The binder covers a patch of a bacterial DUF1805 domain-containing protein where several strands lie beside a short helix and its neighbouring loops. Aromatic side chains make up much of this surface, with polar and charged groups among them. The binder, an 88-residue minibinder, meets it with its N-terminal loop and its first, third and fourth helices. All structures and binding effects here are computed, and no design has been made or measured.

Target sequence: MGRRAVAVGSGLGGGREMPAGACRAAGVWGMEARGRRGRIKEDCSRRRQLSRRSPIMALPHSENRTLEFDGGQAIGTTHQWPGGQYCAIHTANGLVGCGIYDIRSANEFSLAVAIARGTPAKPLREPEDLFDAKILEVSNAAEALGVKTGMTGREAVETLLAAK

Starting binder sequence: HLIDESFSHNLDILIYLLMSGNYKELLKRLLSLAFDEKLRKIVKRRFKKFPKAMKKAKNEKQKQYPIQKIISFIILFQLAVVKAKAKQ

A model of the two together, with the target as the first chain:
């Protein structure tokens, strides 16, 4: 699963986010942890092939959990796949997500989406990591509900929960 | 809430089809979720662009953004479908 700089084409990636999207954490793409078995270059290539499973054959995995906020319940999610992991907090009115979410797609579907980005020092891996993260982008629908850049993820979730 | 085990299970299947390169089955499933012609057109347009972007990518690093973009689309598309069904 390649990496990522902005691709040669101008329509990819948007250009301002960190490489590989803001959901990238040190080791977040480490859903390849199984891929490191039998890894080492000094290993006999035959042994490596026999003793490891391909990272691309690892199954995607999702977890959901209920989170409690002042305005009510929301659902925290994680989804993992070879080369990636993301997290989000969903309400009935919209979501706060990590940097894999694409505001352009959110606007195309008229979905309220607020995007937070992590840093190498504070990566976004689990829904709870979004609580103190700074919102950097908001979709048109999220803005209409009162979500603003500069909010914390917790503030954005509370704003979405309070919307009618 | 709109996000339940069924949503997550279906999303895992869609991402698996993407990661395994089974784009024909992925497209078929996305089109089956598209309940109107507007959504079908959006899905078809995105699946014309994604293979082209993957062919233009010269290395694994350049493939990462088309993959991220299509995953974002898949997640938000499924959410949009589920939200629309909940209004019925």
């Amino acid at each position: 699963m390649g990496r990522r700089a902005v691709a040669v084409g101008s329509g990819l990636g948007g250009g301002r986010e960190m490489p590989a999207g803001a959901c990238r954490a040190a080791g977040v793409w480490g859903m390849e942890a199984r891929g490191r078995r039998g890894r080492i270059k000094e290993d006999c290539s035959r042994r490596r092939q026999l003793s490891r499973r391909s990272p691309i054959m690892a199954l995607p995995h999702s977890e959901n959990r209920t989170l409690e906020f002042d305005g009510g319940q929301a659902i925290g999610t994680t989804h993992q796949w070879p080369g990636g992991q993301y997290c989000a907090i969903h309400t009935a009115n919209g979501l706060v997500g990590c940097g894999i979410y694409d505001i352009r797609s959110a606007n195309e579907f008229s979905l309220a989406v607020a995007i937070a980005r992590g840093t190498p020092a504070k990566p976004l891996r689990e829904p709870e990591d979004l609580f103190d993260a700074k919102i950097l982008e908001v979709s048109n629908a999220a803005e209409a509900l009162g979500v603003k850049t500069g909010m914390t993820g917790r503030e954005a979730v509370e704003t979405l929960l309070a919307a009618k | 809430h709109l996000i339940d085990e069924s949503f997550s299970h279906n999303l895992d299947i869609l991402i698996y089809l993407l990661m395994s390169g089974n784009y024909k089955e992925l497209l078929k499933r996305l089109l089956s979720l598209a309940f109107d012609e507007k959504l079908r057109k959006i899905v078809k347009r995105r699946f014309k662009k994604f293979p082209k972007a993957m062919k233009k990518a010269k290395n694994e690093k350049q493939k990462q953004y088309p993959i991220q973009k299509i995953i974002s689309f898949i997640i938000l598309f499924q959410l949009a479908v589920v939200k629309a069904k909940a209004k019925q």

## Trial 1: positions 3 and 68

With Ile3Val/Gln68Lys, predicted affinity rises, and this variant becomes the working design. In the binder's N-terminal loop, valine keeps contact with target His90 but gives up target Ile75. On helix 4, lysine lies against target Ile100, as glutamine did. The binder also shifts, and the contacts do not reveal which edit helps.

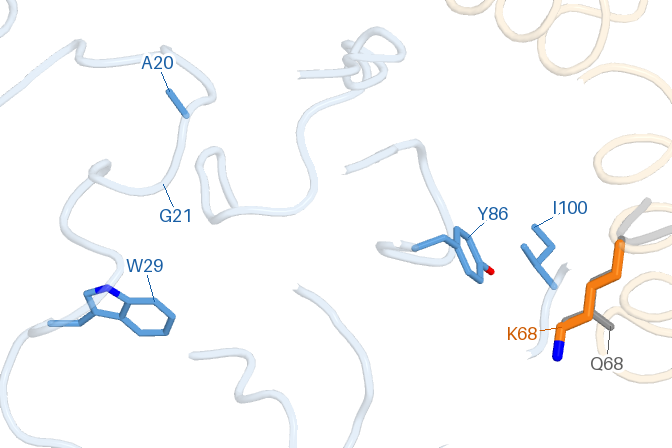
Gln68Lys near target Ile100 and Tyr86, with the old side chain gray, the new one orange and target residues blue. Dashes in these pictures mark polar contacts in a single prediction; the text counts only contacts that most of the models share.

## Trial 2: positions 73 and 76

Phe73Asn/Leu76Phe is predicted to destabilize the complex greatly and is discarded. On helix 4, Asn73 trades contact with target Phe109 for a hydrogen bond to target Ser105. Phe76 keeps leucine's neighbours, target Tyr101, Ser105, Ala106, Phe109 and Leu111, and adds Val113. Binder Leu39 loses Phe109 and binder Arg46 loses its bond to Ser105, suggesting that the pair disrupts a closely fitted hydrophobic cluster.

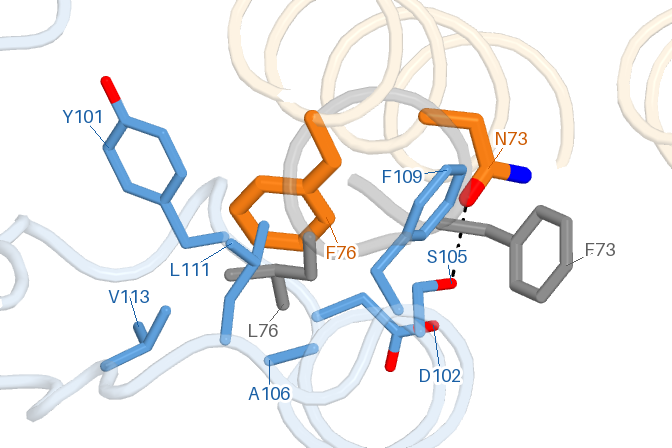
Phe73Asn/Leu76Phe among target Tyr101, Ser105, Phe109, Leu111 and Val113.

## Trial 3: positions 15 and 69

Ile15Leu/Lys69Leu leaves predicted binding essentially unchanged and is not kept. Leu15, on helix 1, stays against target Pro60 and exchanges target Trp81 for His79. Leu69, on helix 4, touches target Asp102 and removes a positive charge near target Arg104, although relieving that likely repulsion brings no net gain here.

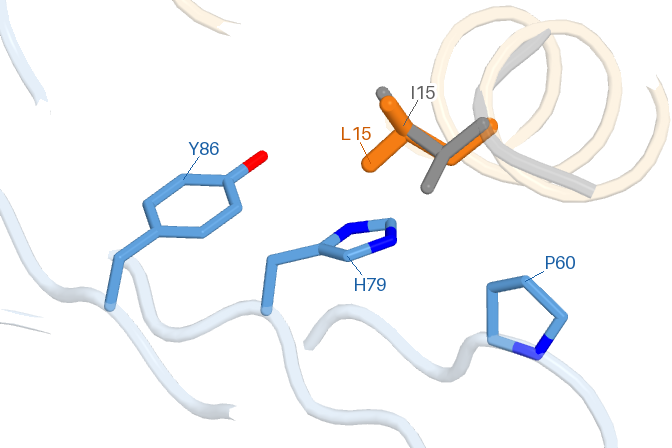
Ile15Leu beside target Pro60 and His79, with the old binder laid onto the new pose.

## Trial 4: positions 39 and 42

Predicted affinity falls with Leu39Ala/Ile42Met, so the working design stands. Both residues lie on helix 3. Methionine preserves isoleucine's contacts with target Glu108 and Phe109, whereas alanine no longer reaches Phe109. Uncovering that ring is a plausible cost, but the methionine and a shift in pose may also contribute.

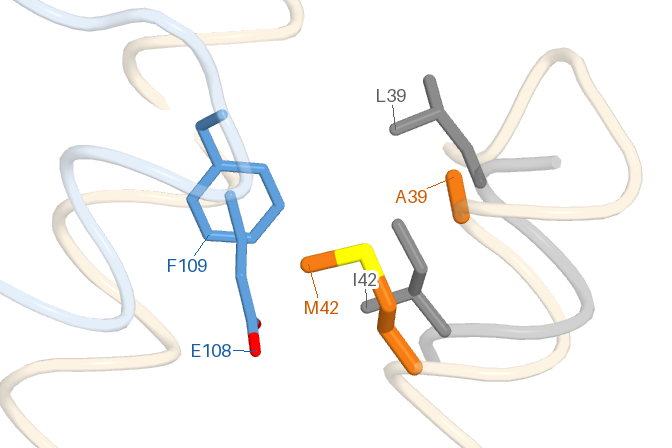
Leu39Ala/Ile42Met beside target Glu108 and Phe109.

## Trial 5: positions 3 and 46

Val3Tyr/Arg46His is predicted to be harmful and is dropped. Tyrosine extends the loop's contact from target His90 to Asn64 and Thr77 as the binder moves. On helix 3, Arg46 had a salt bridge to target Glu108 and a hydrogen bond to Ser105, while the shorter, mostly neutral histidine only hydrogen-bonds to Glu108. Losing the charge pair may outweigh the added surface.

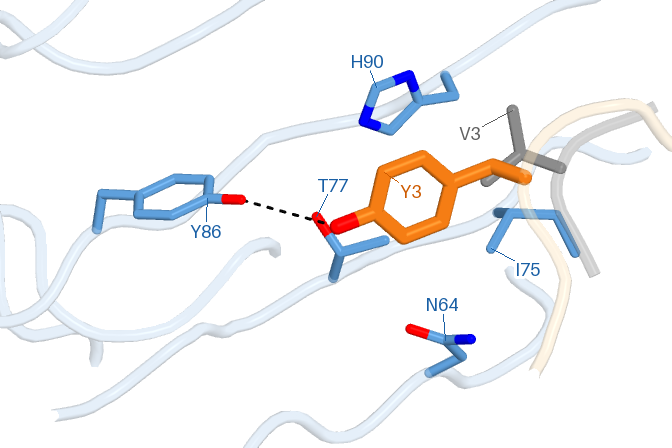
Val3Tyr near target Asn64, Thr77 and His90.

## Trial 6: position 4

Asp4Phe sharply reduces predicted binding and is rejected. The loop's backbone hydrogen bond from Asp4 to target Asn64 disappears. The new ring settles against target Ile75 and His90, and binder Val3 loses His90, so the bulky side chain appears to pull the loop out of its favorable arrangement.

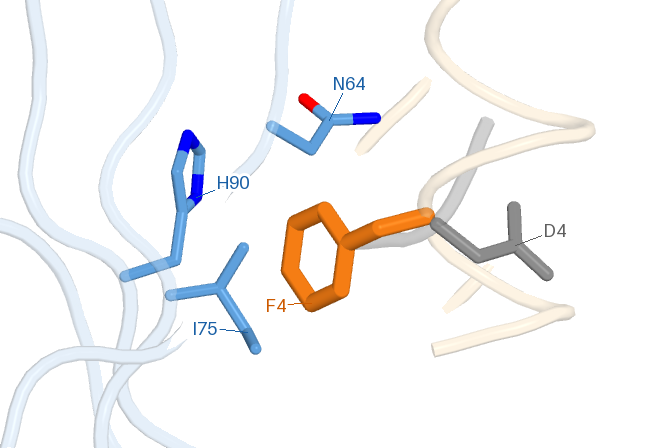
Asp4Phe with target Asn64, Ile75 and His90.

## Trial 7: positions 42 and 72

Ile42Leu/Ser72Arg scores below the working design in the predictions and is set aside. Leucine retains target Glu108 and Phe109. On helix 4, Ser72 hydrogen-bonded to the backbone of target Asp102, but arginine bonds to that of Ile100. The binder shifts and its Lys68 and Ile71 both leave Ile100, hinting that arginine is too large for this close approach.

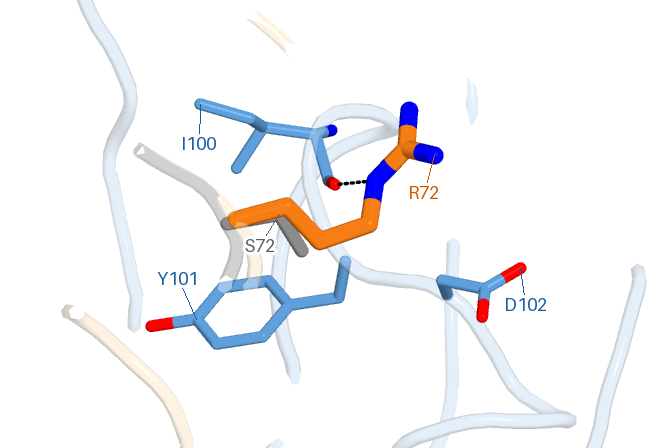
Ser72Arg beside target Ile100, Tyr101 and Asp102, with the old binder superposed.

## Trial 8: positions 73 and 77

Phe73Tyr/Phe77His lowers predicted affinity and is not adopted. Both helix 4 rings still touch target Phe109 in a shifted pose, so the contacts alone do not explain the loss. More polar rings may suit this hydrophobic patch less well.

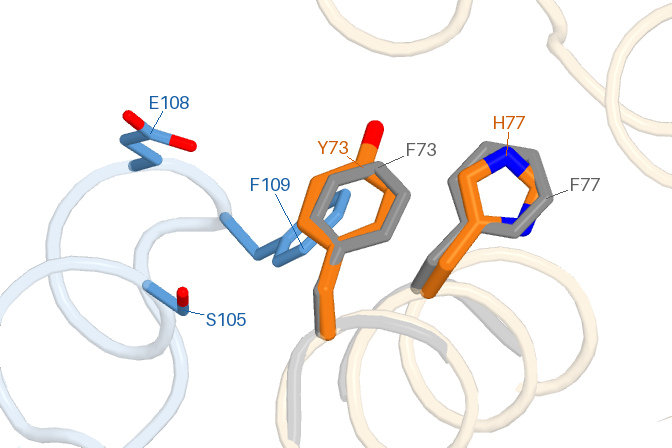
Phe73Tyr/Phe77His around target Phe109, with the old binder superposed.

## Trial 9: position 68

Lys68Ser is predicted to destabilize the complex, and lysine stays. Serine only grazes target Ile100 and Ala7. Glutamine and lysine both rested against Ile100, which suggests that this helix 4 position needs enough length to cover it.

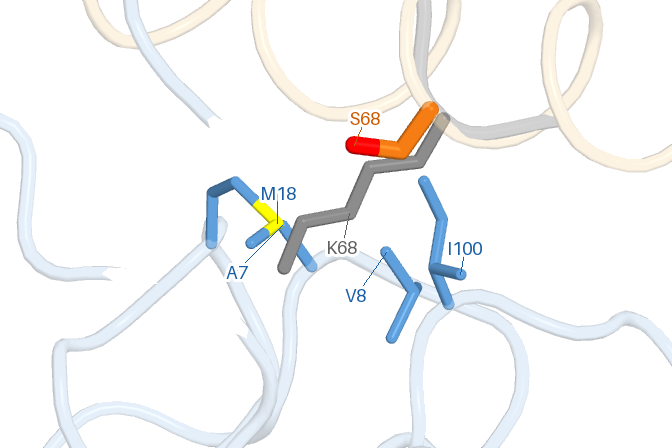
Lys68Ser near target Ala7 and Ile100, with the old binder superposed.

## Trial 10: positions 12 and 15

Asp12Asn/Ile15Thr is predicted to be harmless but offers no gain, and the working design remains. On helix 1, Asn12 keeps a hydrogen bond to target Ser62, loses the Ser62 backbone bond and the Pro60 contact, and bonds to target His79. Thr15 retains target Pro60 and Trp81 and also bonds to His79. These polar gains may offset the losses.

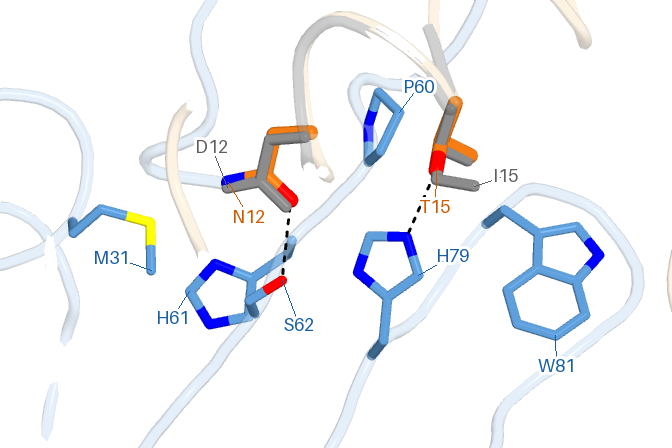
Asp12Asn/Ile15Thr near target Pro60, Ser62, His79 and Trp81, with the old binder superposed.

## Trial 11: position 71

Predicted binding is about the same with Ile71Trp, which is not retained. Tryptophan keeps this helix 4 position against target Trp81 and Ile100 and also reaches Tyr86. The site evidently has room for a large ring without rewarding it.

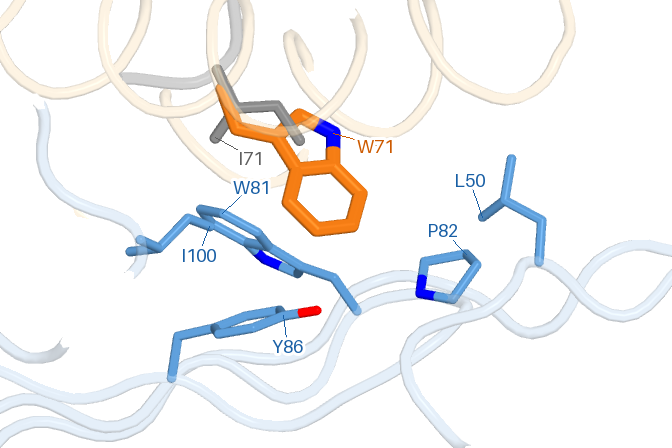
Ile71Trp among target Trp81, Tyr86 and Ile100.

## Trial 12: position 8

Ser8Asn improves predicted binding and enters the working design. This helix 1 residue still hydrogen-bonds to target Asn64, and the longer amide now also touches Ser62. The loop's backbone bond to Asn64 passes from binder Asp4 to Val3. A closer fit along this polar strand probably accounts for the gain.

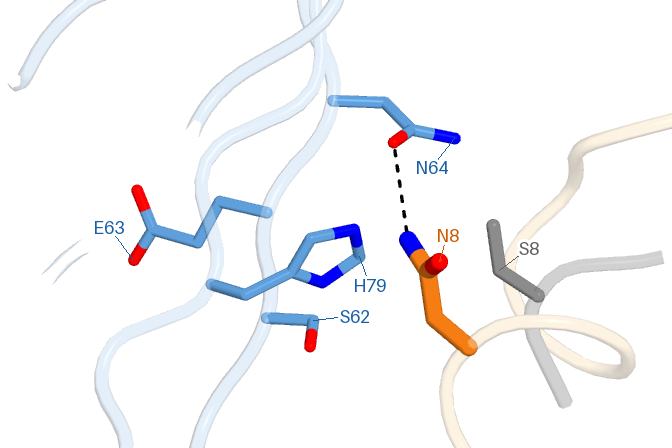
Ser8Asn beside target Ser62 and Asn64.

## Trial 13: positions 49 and 75

Lys49Glu/Ile75Asp is predicted to stabilize the complex and is carried forward. On helix 3, Lys49 had no lasting target contact, whereas glutamate forms a salt bridge with target Arg104. On helix 4, binder Ile75 lay against target Trp81 and Tyr101. Aspartate leaves Trp81 and hydrogen-bonds to Tyr86 and Tyr101, whose hydroxyl groups suit a carboxylate. The pose shifts too, and either edit or both could be responsible.

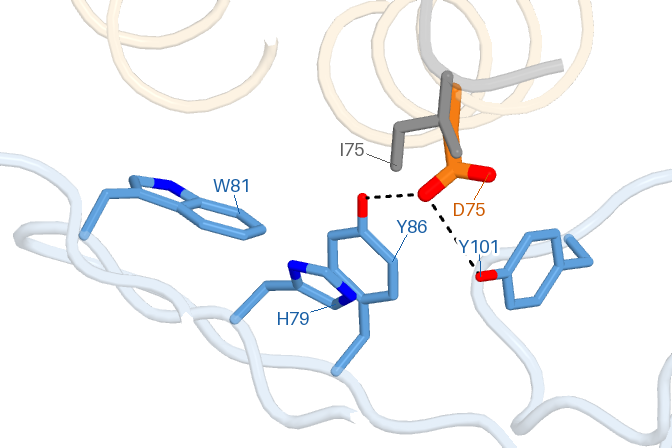
Ile75Asp among target Trp81, Tyr86 and Tyr101.

## Trial 14: position 39

Leu39His makes little difference to predicted affinity, so leucine remains. Unlike the earlier alanine, histidine still reaches target Phe109 from helix 3, suggesting that reach matters more here than an aliphatic side chain. The binder shifts and its Arg46 gains a salt bridge to target Asp102, without net benefit.

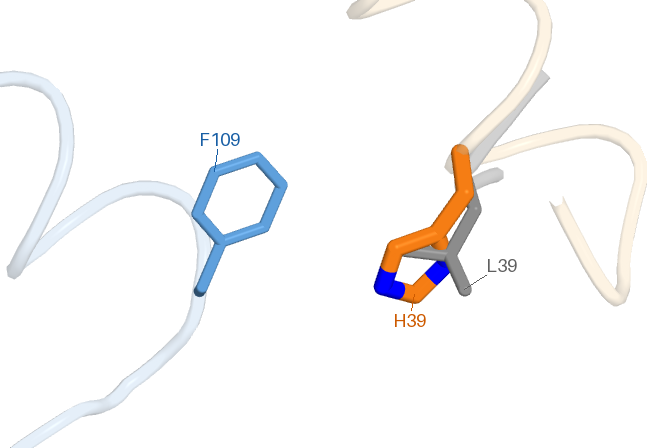
Leu39His against target Phe109.

## Trial 15: position 12

Predicted binding is reduced by Asp12Pro, which is discarded. Proline touches target Pro60 and Ser62 but forms neither of aspartate's hydrogen bonds to Ser62, where asparagine had preserved some bonding. The binder shifts, and its Val3 loses the backbone bond to target Asn64. Proline may also distort helix 1.

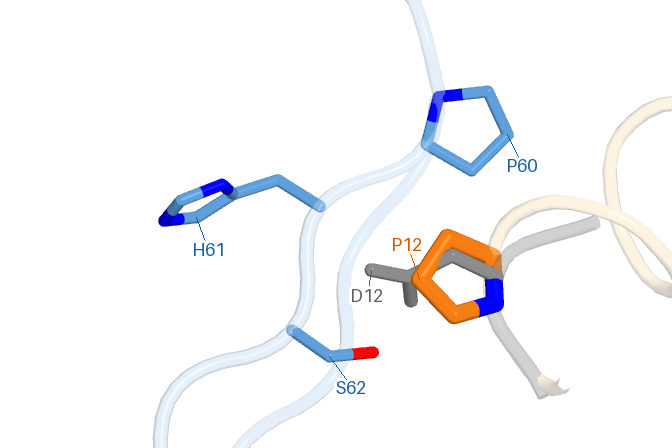
Asp12Pro beside target Pro60, His61 and Ser62, with the old binder superposed.

## What the target wants from a binder

The best design overall comes from trial 13 and carries Ile3Val/Ser8Asn/Lys49Glu/Gln68Lys/Ile75Asp. It is predicted to bind far better than the starting design, through a confidently modelled interface.

Final binder sequence: HLVDESFNHNLDILIYLLMSGNYKELLKRLLSLAFDEKLRKIVKRRFKEFPKAMKKAKNEKQKQYPIKKIISFIDLFQLAVVKAKAKQ

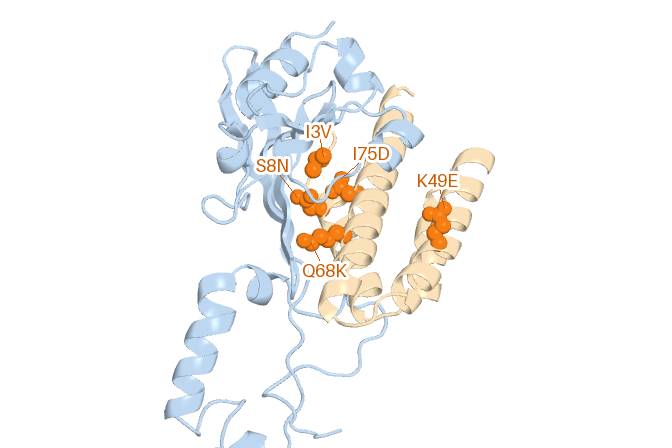
The final complex, with the target pale blue, the binder pale orange and side chains that differ from the start as orange spheres.

The predictions favor hydrophobic cover for target Phe109, supplied by binder Leu39, Ile42, Phe73, Leu76, Phe77 and Ala80. They also favor a side chain at binder position 68 long enough to meet target Ile100, while positions 15 and 71, near target Trp81, tolerate some variety.

Elsewhere, the favored contacts are largely polar. Binder Asn8 and Asp12 hydrogen-bond to target Asn64 and Ser62, and the small Ser72 to Asp102. Binder Arg45 and Arg46 pair with target Glu108. Acidic residues at binder positions 49 and 75 match target Arg104 and the Tyr86 and Tyr101 hydroxyls, although they were tried only together.

The predictions argue against phenylalanine at binder position 4, proline at 12 and serine at 68. Less certainly, because these edits came in pairs, they discourage shortening binder residue 39 or 46, enlarging 72 or 76, and making 73 or 77 more polar.